# Mutating a nanobody against flagellar FliJ

Target, the flagellar FliJ protein from Pseudomonadota: MKTLQSLYKIATKKVEESQEEIAKIVDVMQQMDDRERKLLNQIDYEYGNATSQSDALLYSFAGKFSEKSKDEIEDIKKARVDAKKILAEKREKLRVRFAEQKRYEILIERKRLEFKKSEQKKEQAELDELSSVRHILSEADS

Starting nanobody, numbered sequentially along the chain: EVQLVESGGGLVQAGGSLRLSCVASGITSSLRNMAWYRQPPGNERDWVATIILDLTIYADSVKGRFTVSRDNAKNTLYLQMNSLEPEDTATYYCWDRSRDIWGQGTLVTVSS

Modelled complex:
């Protein structure tokens, strides 16, 4: 039969696993944002370069790059929507796992307090018995 | 004109392995946002795995047994299926989520 501490350790490991999953998704979403930003900046750069040099071949390159980059940006936008849905699902799973971990934490603290209370009762009973012995001895000397 | 064609299905013994392929044809495809689904006989389609850029995510029922990979040079998405069980019997589909295009499917039958 598993101890309460063992159940808490299992719940903690599940929380850590969910946190790792969430971190990976957040990292991928950051990569999506970075890639989109880089593509947009590079489109602007290629048109600016073509304009500054008044070069027909550079305009043609900039146009082709822009069309290909727009396709990638559209894919990124759709992937971001899906990643947000997955992230929301994983965050809800984490919330459930945190709740379970917290329940075990509360039970462990309750048992700790009950033990402390039991030890205080033992100490008080020993002090009461000692006082009774001292009283008896005091009466015998009178 | 993007078309997805799955292949690699067949009959396999329990505990065996199969590798499914999903080839994109008709245009250069990035295969950046793709998924594998399966439809067991007489049941609804079930999600199997998703690949979004560098992120791969699996249904709990296949995690650790199935692996998705991508070969951009061949415009091909793979599903490596190991430790197959009869419950994995289904028609397997790939889905290009960006374009909302499905393949026709490939049947996998796992015998006991």
């Amino acid at each position: 039969m598993k101890t309460l501490q063992s159940l808490y350790k299992i719940a903690t490991k599940k929380v850590e696993e969910s946190q790792e999953e969430i971190a990976k998704i957040v990292d991928v979403m950051q990569q999506m944002d970075d890639r989109e930003r880089k593509l947009l900046n590079q489109i602007d750069y290629e048109y600016g370069n073509a304009t500054s040099q008044s070069d027909a071949l550079l305009y043609s390159f900039a146009g082709k790059f822009s069309e290909k980059s727009k396709d990638e940006i559209e894919d990124i936008k759709k992937a971001r929507v899906d990643a947000k849905k997955i992230l929301a699902e994983k965050r809800e799973k984490l919330r459930v796992r945190f709740a379970e971990q917290k329940r075990y934490e509360i039970l462990i603290e309750r048992k700790r307090l009950e033990f402390k209370k039991s030890e205080q009762k033992k100490e008080q009973a020993e002090l009461d018995e000692l006082s009774s012995v001292r009283h008896i001895l005091s009466e015998a000397d009178s | 004109e993007v078309q997805l064609v799955e292949s690699g299905g067949g009959l396999v013994q329990a505990g065996g392995s199969l590798r499914l392929s999903c080839v994109a044809s008709g245009i250069t495809s990035s295969l950046r946002n793709m998924a594998w689904y399966r439809q067991p006989p007489g049941n609804e389609r079930d999600w199997v795995a998703t690949i979004i850029l560098d992120l791969t995510i699996y249904a709990d029922s296949v995690k650790g047994r199935f692996t998705v990979s991508r070969d951009n040079a061949k415009n091909t998405l793979y599903l490596q299926m190991n430790s197959l069980e009869p419950e994995d019997t289904a028609t397997y589909y790939c889905w290009d989520r960006s374009r909302d295009i499905w393949g026709q499917g490939t049947l996998v039958t796992v015998s006991s």

All structures and binding outcomes described here came from computation, and none was measured.

## Round 1: L53Y and R99S

With L53Y in CDR2 and R99S in CDR3, the nanobody scored level with the starting design, which remained the template (the best design so far). Tyrosine kept the leucine's contact with target M32 and also reached target I76. Binder R99 had only grazed target D75, and serine made no lasting contact. Binder S30 lost its hydrogen bond to D75, so gains and losses may have cancelled.

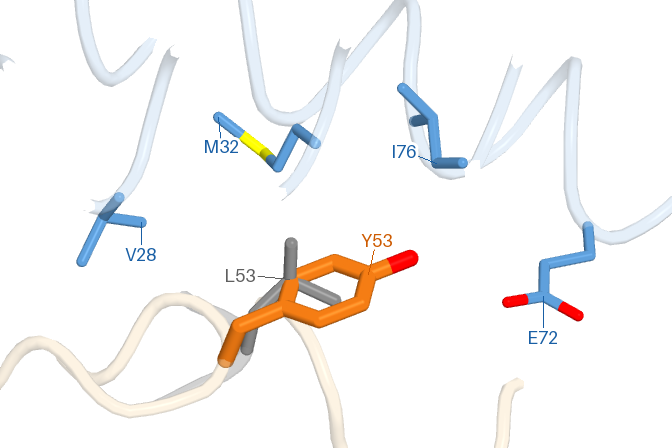
L53Y beside target V28, M32, E72 and I76, with the old side chain gray, the new one orange and target residues blue. Only one of the repeated predictions is pictured each time, with dashes for its possible hydrogen bonds; a bond that most other predictions lack is treated as absent in the text.

## Round 2: D54T and S98G

D54T in CDR2 and S98G in CDR3 left predicted binding about the same, and the template stood. Threonine, like the aspartate, merely brushed target Q31, and now V28 too. Binder position 98 bonded to target K78 through its backbone, which glycine could still do. Binder R32 came near the like-charged target R35.

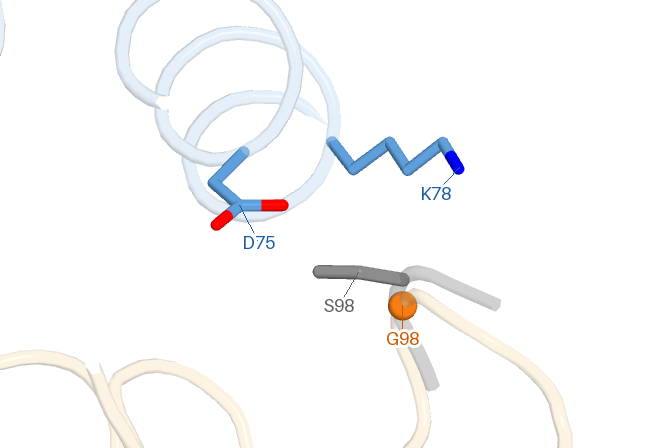
S98G with target D75 and K78.

## Round 3: L55I and S98E

L55I in CDR2 with S98E was predicted to be harmful and was dropped. Binder L55 had rested on target I25 and V28, but the variant could not be placed reliably, leaving no new contacts to compare. Isoleucine branches nearer the backbone and may have fitted poorly, or glutamate may have been repelled by target D75.

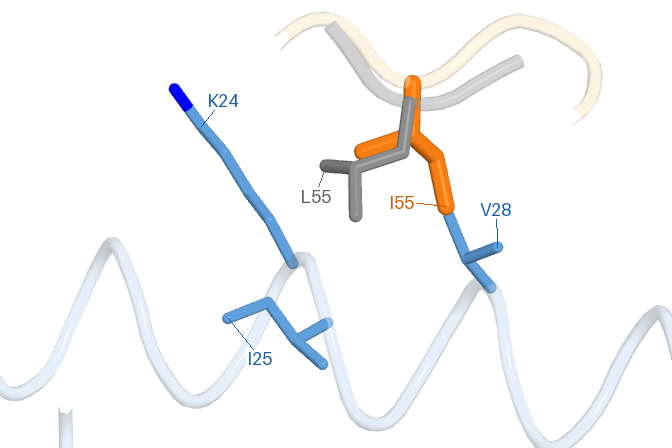
L55I laid onto the template's pose, with target K24, I25 and V28.

## Round 4: L53Y and D54N

Combining L53Y with D54N made predicted binding much stronger, and this design became the template. Tyrosine again spanned target M32 and I76, and binder I52 gained contact with target A83, although binder S30 again lost its bond to target D75. Asparagine only skimmed target V28 and Q31.

The contacts resembled those of round 1 and did not explain the size of the gain. Removing a negative charge near an acid-rich surface, or keeping binder R99, may have let the tyrosine pay off.

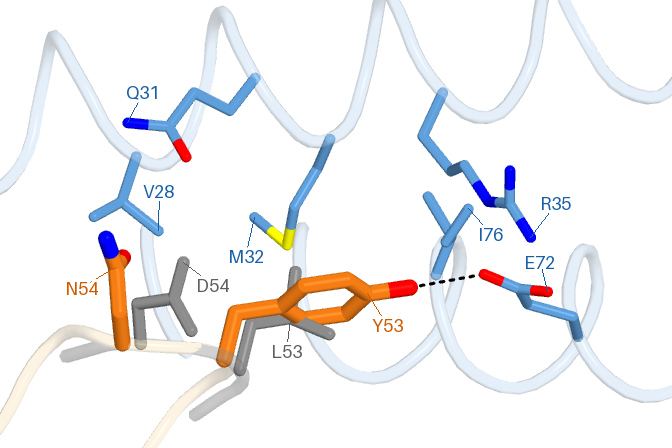
L53Y and D54N with target V28, Q31, M32, R35, E72 and I76.

## Round 5: S29Y and N54T

S29Y in CDR1 and N54T were together predicted to be harmless, but offered no gain and were not kept. Binder S29 had scarcely reached target D75, whereas tyrosine lay against target D71. Threonine turned a glancing contact with target Q31 into a hydrogen bond. Binder R32 again approached target R35, a possible offsetting repulsion.

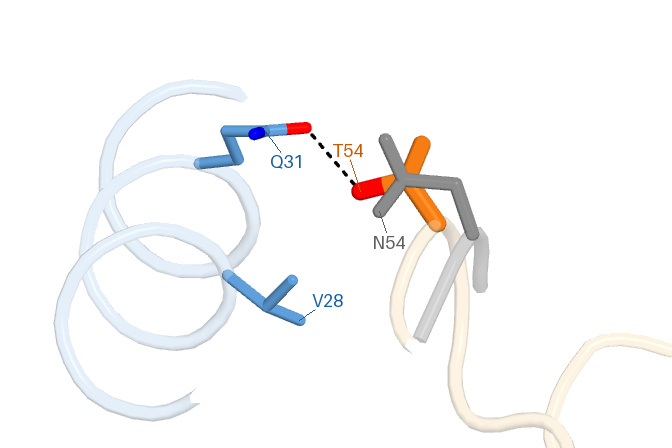
N54T with target V28 and Q31.

## Round 6: L55F and S98A

The L55F and S98A variant scored below the template and was set aside. Leucine had covered target K24, I25 and V28; phenylalanine kept I25 and V28, and binder I57 lost contact with target I86. Alanine preserved the backbone bond to target K78. The losses pointed toward the bulkier ring disturbing CDR2, though its effect was not isolated.

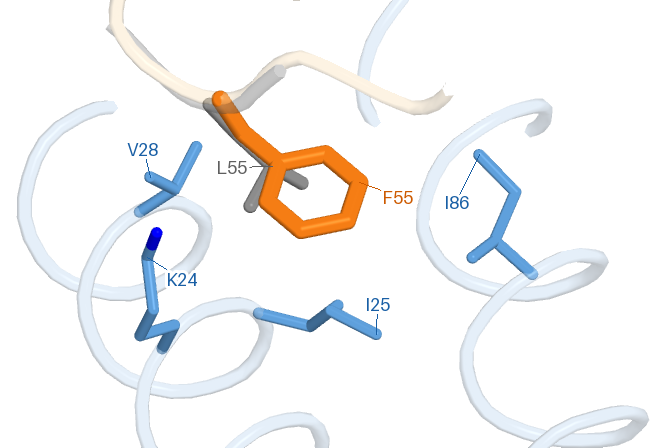
L55F with target K24, I25, V28 and I86.

## Round 7: Y53S and L55F

Predicted binding was much weaker with Y53S and L55F, and the template was unchanged. No dependable pose emerged. Serine was probably too small to replace the tyrosine's packing against target M32 and I76, which may have compounded a poor fit of phenylalanine at target I25 and V28.

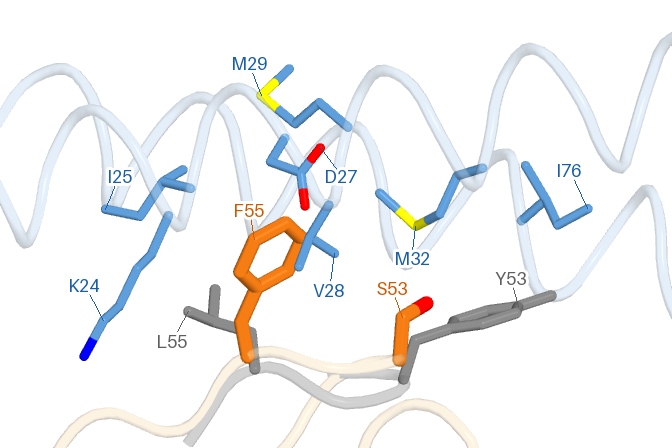
Y53S and L55F laid onto the template's pose, with target K24, I25, D27, V28, M29, M32 and I76.

## Round 8: N33S and Y53N

N33S in CDR1 with Y53N scored far below the template and was discarded. Binder N33 had lain against target A79 and hydrogen-bonded to target D82, which the shorter serine might not reach. Asparagine at 53 offered little nonpolar surface for target M32 and I76. The variant's pose was uncertain, so both explanations remained tentative.

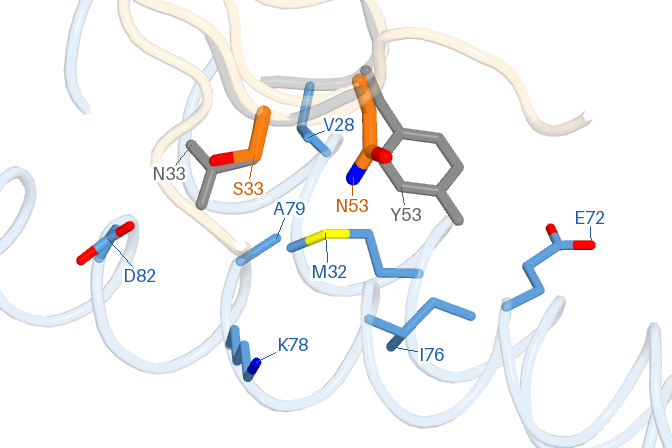
N33S and Y53N laid onto the template's pose, with target V28, M32, E72, I76, K78, A79 and D82.

## Round 9: S29N and R97K

S29N with R97K in CDR3 was predicted to be helpful, and both entered the template. Lysine retained the arginine's salt bridge to target D82, although it and binder I52 no longer packed against that residue. Asparagine made no persistent contact, where serine had grazed target D75. These contacts did not account for the gain, and neither mutation could be credited alone.

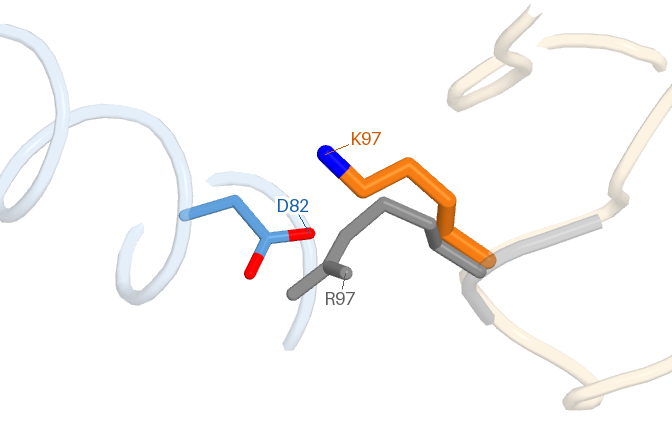
R97K with target D82.

## Round 10: S30G and S98G

S30G in CDR1 and S98G weakened predicted binding and were not retained. Glycine at 30 gave up a faint contact with target D75, while the backbone bond from 98 to target K78 survived. Binder N29 gained contact with target K68, but binder Y53 lost a hydrogen bond to target E72. Since S98G had appeared tolerable in round 2, extra flexibility at position 30 was a plausible cause.

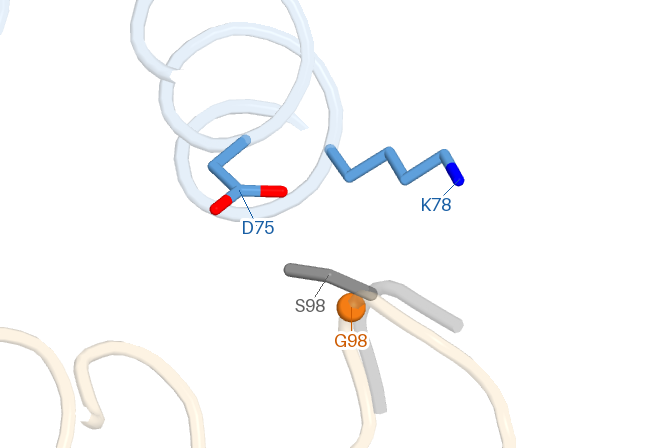
S98G with target D75 and K78.

## Round 11: L55Y and I57F

L55Y and I57F, both in CDR2, scored far below the template and were dropped. Tyrosine kept target K24 and V28, lost I25, and hydrogen-bonded to D27 and Q31. Position 57 left target I86 for K24 and I25. Binder I52 now touched target V28, and the backbone of binder T56 bonded to target K24. The rings seemed to have displaced the loop, and the added contacts apparently did not repay the loss of the original aliphatic fit.

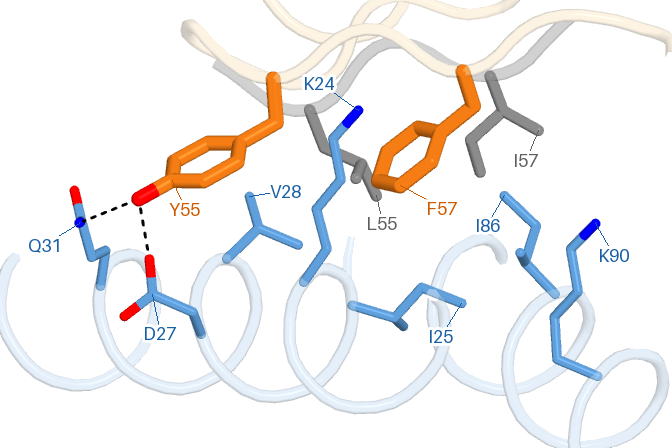
L55Y and I57F with target K24, I25, D27, V28, Q31, I86 and K90.

## Round 12: R32E and R99E

R32E in CDR1 with R99E was predicted to be very harmful, so the template stayed. Binder R32 had formed salt bridges with target E72 and D75, and binder R99 had by now paired with D75. The variant had no trustworthy pose. Reversing both charges probably replaced attraction with repulsion at this acidic patch.

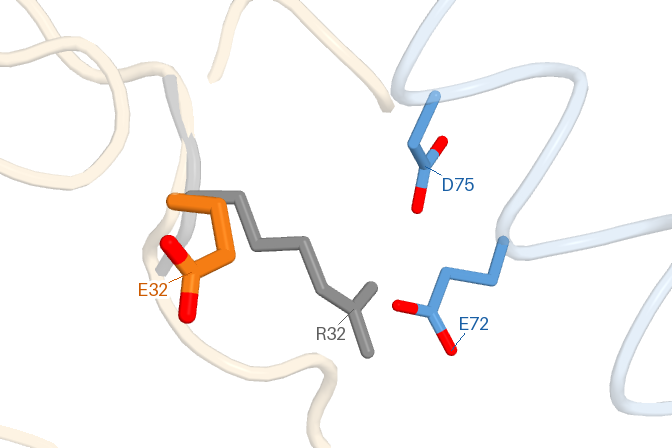
R32E with target E72 and D75.

## Round 13: R32W

R32W alone strengthened predicted binding and was carried forward. The arginine's salt bridges to target E72 and D75 disappeared, but tryptophan hydrogen-bonded to E72, bonded to D75 through its backbone, and lay against D75 and I76. Binder N29 engaged target K68, and binder S30 settled against E72. Binder Y53 let go of E72 and I76, and binder L55 of target K24.

Position 32 therefore did not need a positive charge. A broad ring carrying a hydrogen-bond donor seemed to suit this mixed acidic and nonpolar patch better.

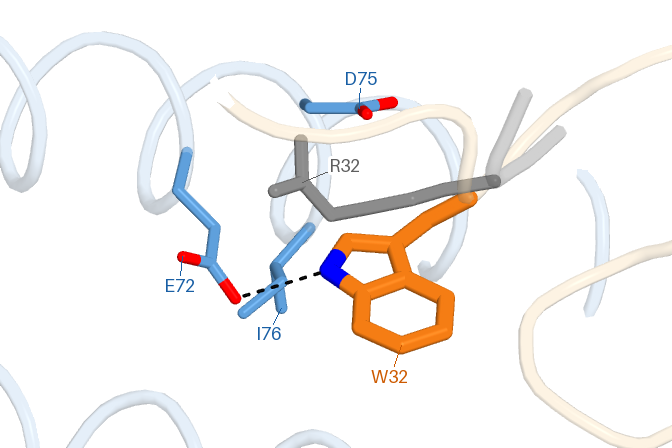
R32W with target E72, D75 and I76.

## Round 14: S30L

The single mutation S30L scored below the template and was not adopted. Serine had sat against target E72 and hydrogen-bonded to target D75, whereas leucine only brushed D75. Binder W32 also lost its hold on D75. Binder D96 moved away from that like charge, but any relief was insufficient. With round 10, this suggested that position 30 favored a small polar side chain.

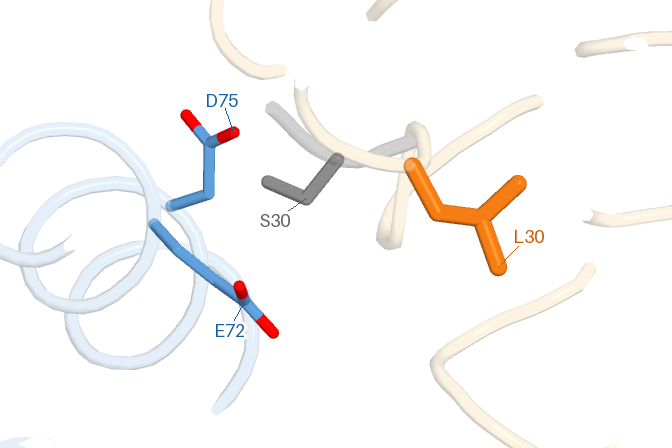
S30L with target E72 and D75.

## Round 15: L31Y and Y53R

With L31Y in CDR1 and Y53R, predicted binding was far weaker, and neither was kept. Tyrosine at 31 lost the leucine's slight contact with target D75. Binder Y53 had been lying against target Q31, M32 and R35; arginine bonded to Q31 and touched V28 but left M32 and R35, perhaps repelled by the latter. Binder N29 and S30 lost their packing on target K68 and E72. Contacts regained by binder L55 with target K24, and by framework K63 with target E21, did not compensate.

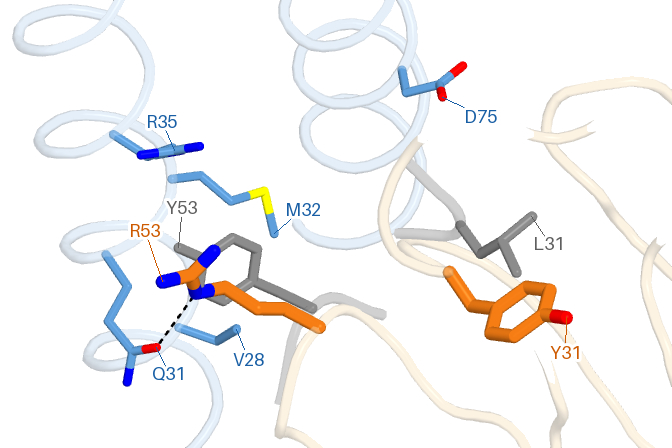
L31Y and Y53R with target V28, Q31, M32, R35 and D75.

## Round 16: N29S and W32N

N29S with W32N was predicted to be harmful and was discarded. Serine exchanged the asparagine's contact with target K68 for a hydrogen bond to target D75. Asparagine at 32 kept none of the tryptophan's contacts with target E72, D75 and I76, suggesting that polarity without reach was not enough.

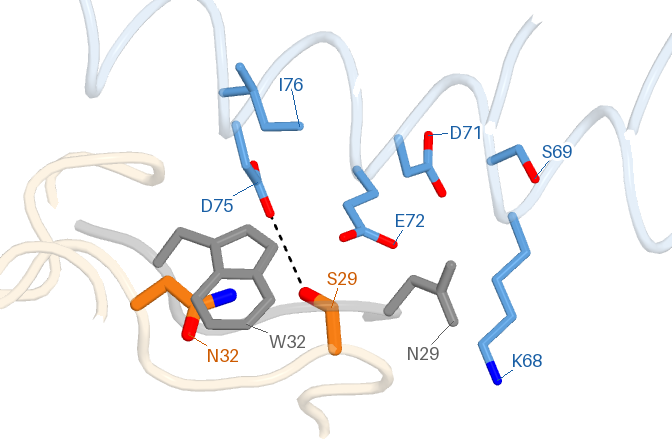
N29S and W32N with target K68, S69, D71, E72, D75 and I76.

## The final design

The best design came from round 13 and carried S29N, R32W, L53Y, D54N and R97K. It scored far above the start, and its interface was modelled with confidence.

Final sequence: EVQLVESGGGLVQAGGSLRLSCVASGITNSLWNMAWYRQPPGNERDWVATIIYNLTIYADSVKGRFTVSRDNAKNTLYLQMNSLEPEDTATYYCWDKSRDIWGQGTLVTVSS

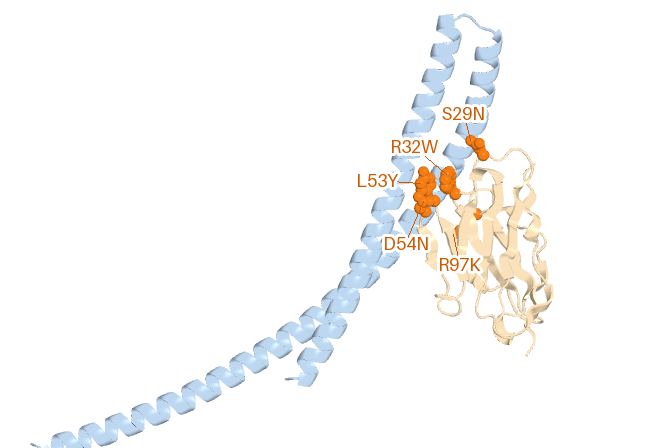
The final complex, with the target pale blue, the nanobody pale orange and side chains that differ from the start as orange spheres.

## What FliJ wants from a binder

The predictions favored a polar CDR1 built around one large ring. Binder W32 covered target E72, D75 and I76, flanked by a small hydrogen-bonding S30 at D75, N29 at K68, and N33 at A79 and D82. Only positions 30 and 32 were tested alone, so the other preferences are less certain.

In CDR2, they favored an aromatic residue at 53 against target Q31, M32 and R35, and a neutral polar one at 54 beside Q31. Aliphatic side chains suited the rest: binder I52 on target M32, A79 and A83, L55 on I25 and V28, and I57 on I86. In CDR3, positive charges at 97 and 99 met target D82 and the D71/D75 pair, while S98 bonded to D75 and K78.

The predictions disfavored designs with glutamate at 32, 98 or 99, rings at 55 or 57, small polar residues or arginine at 53, and glycine or leucine at 30. Extra hydrogen bonds were no guarantee of stronger predicted binding when established packing was lost.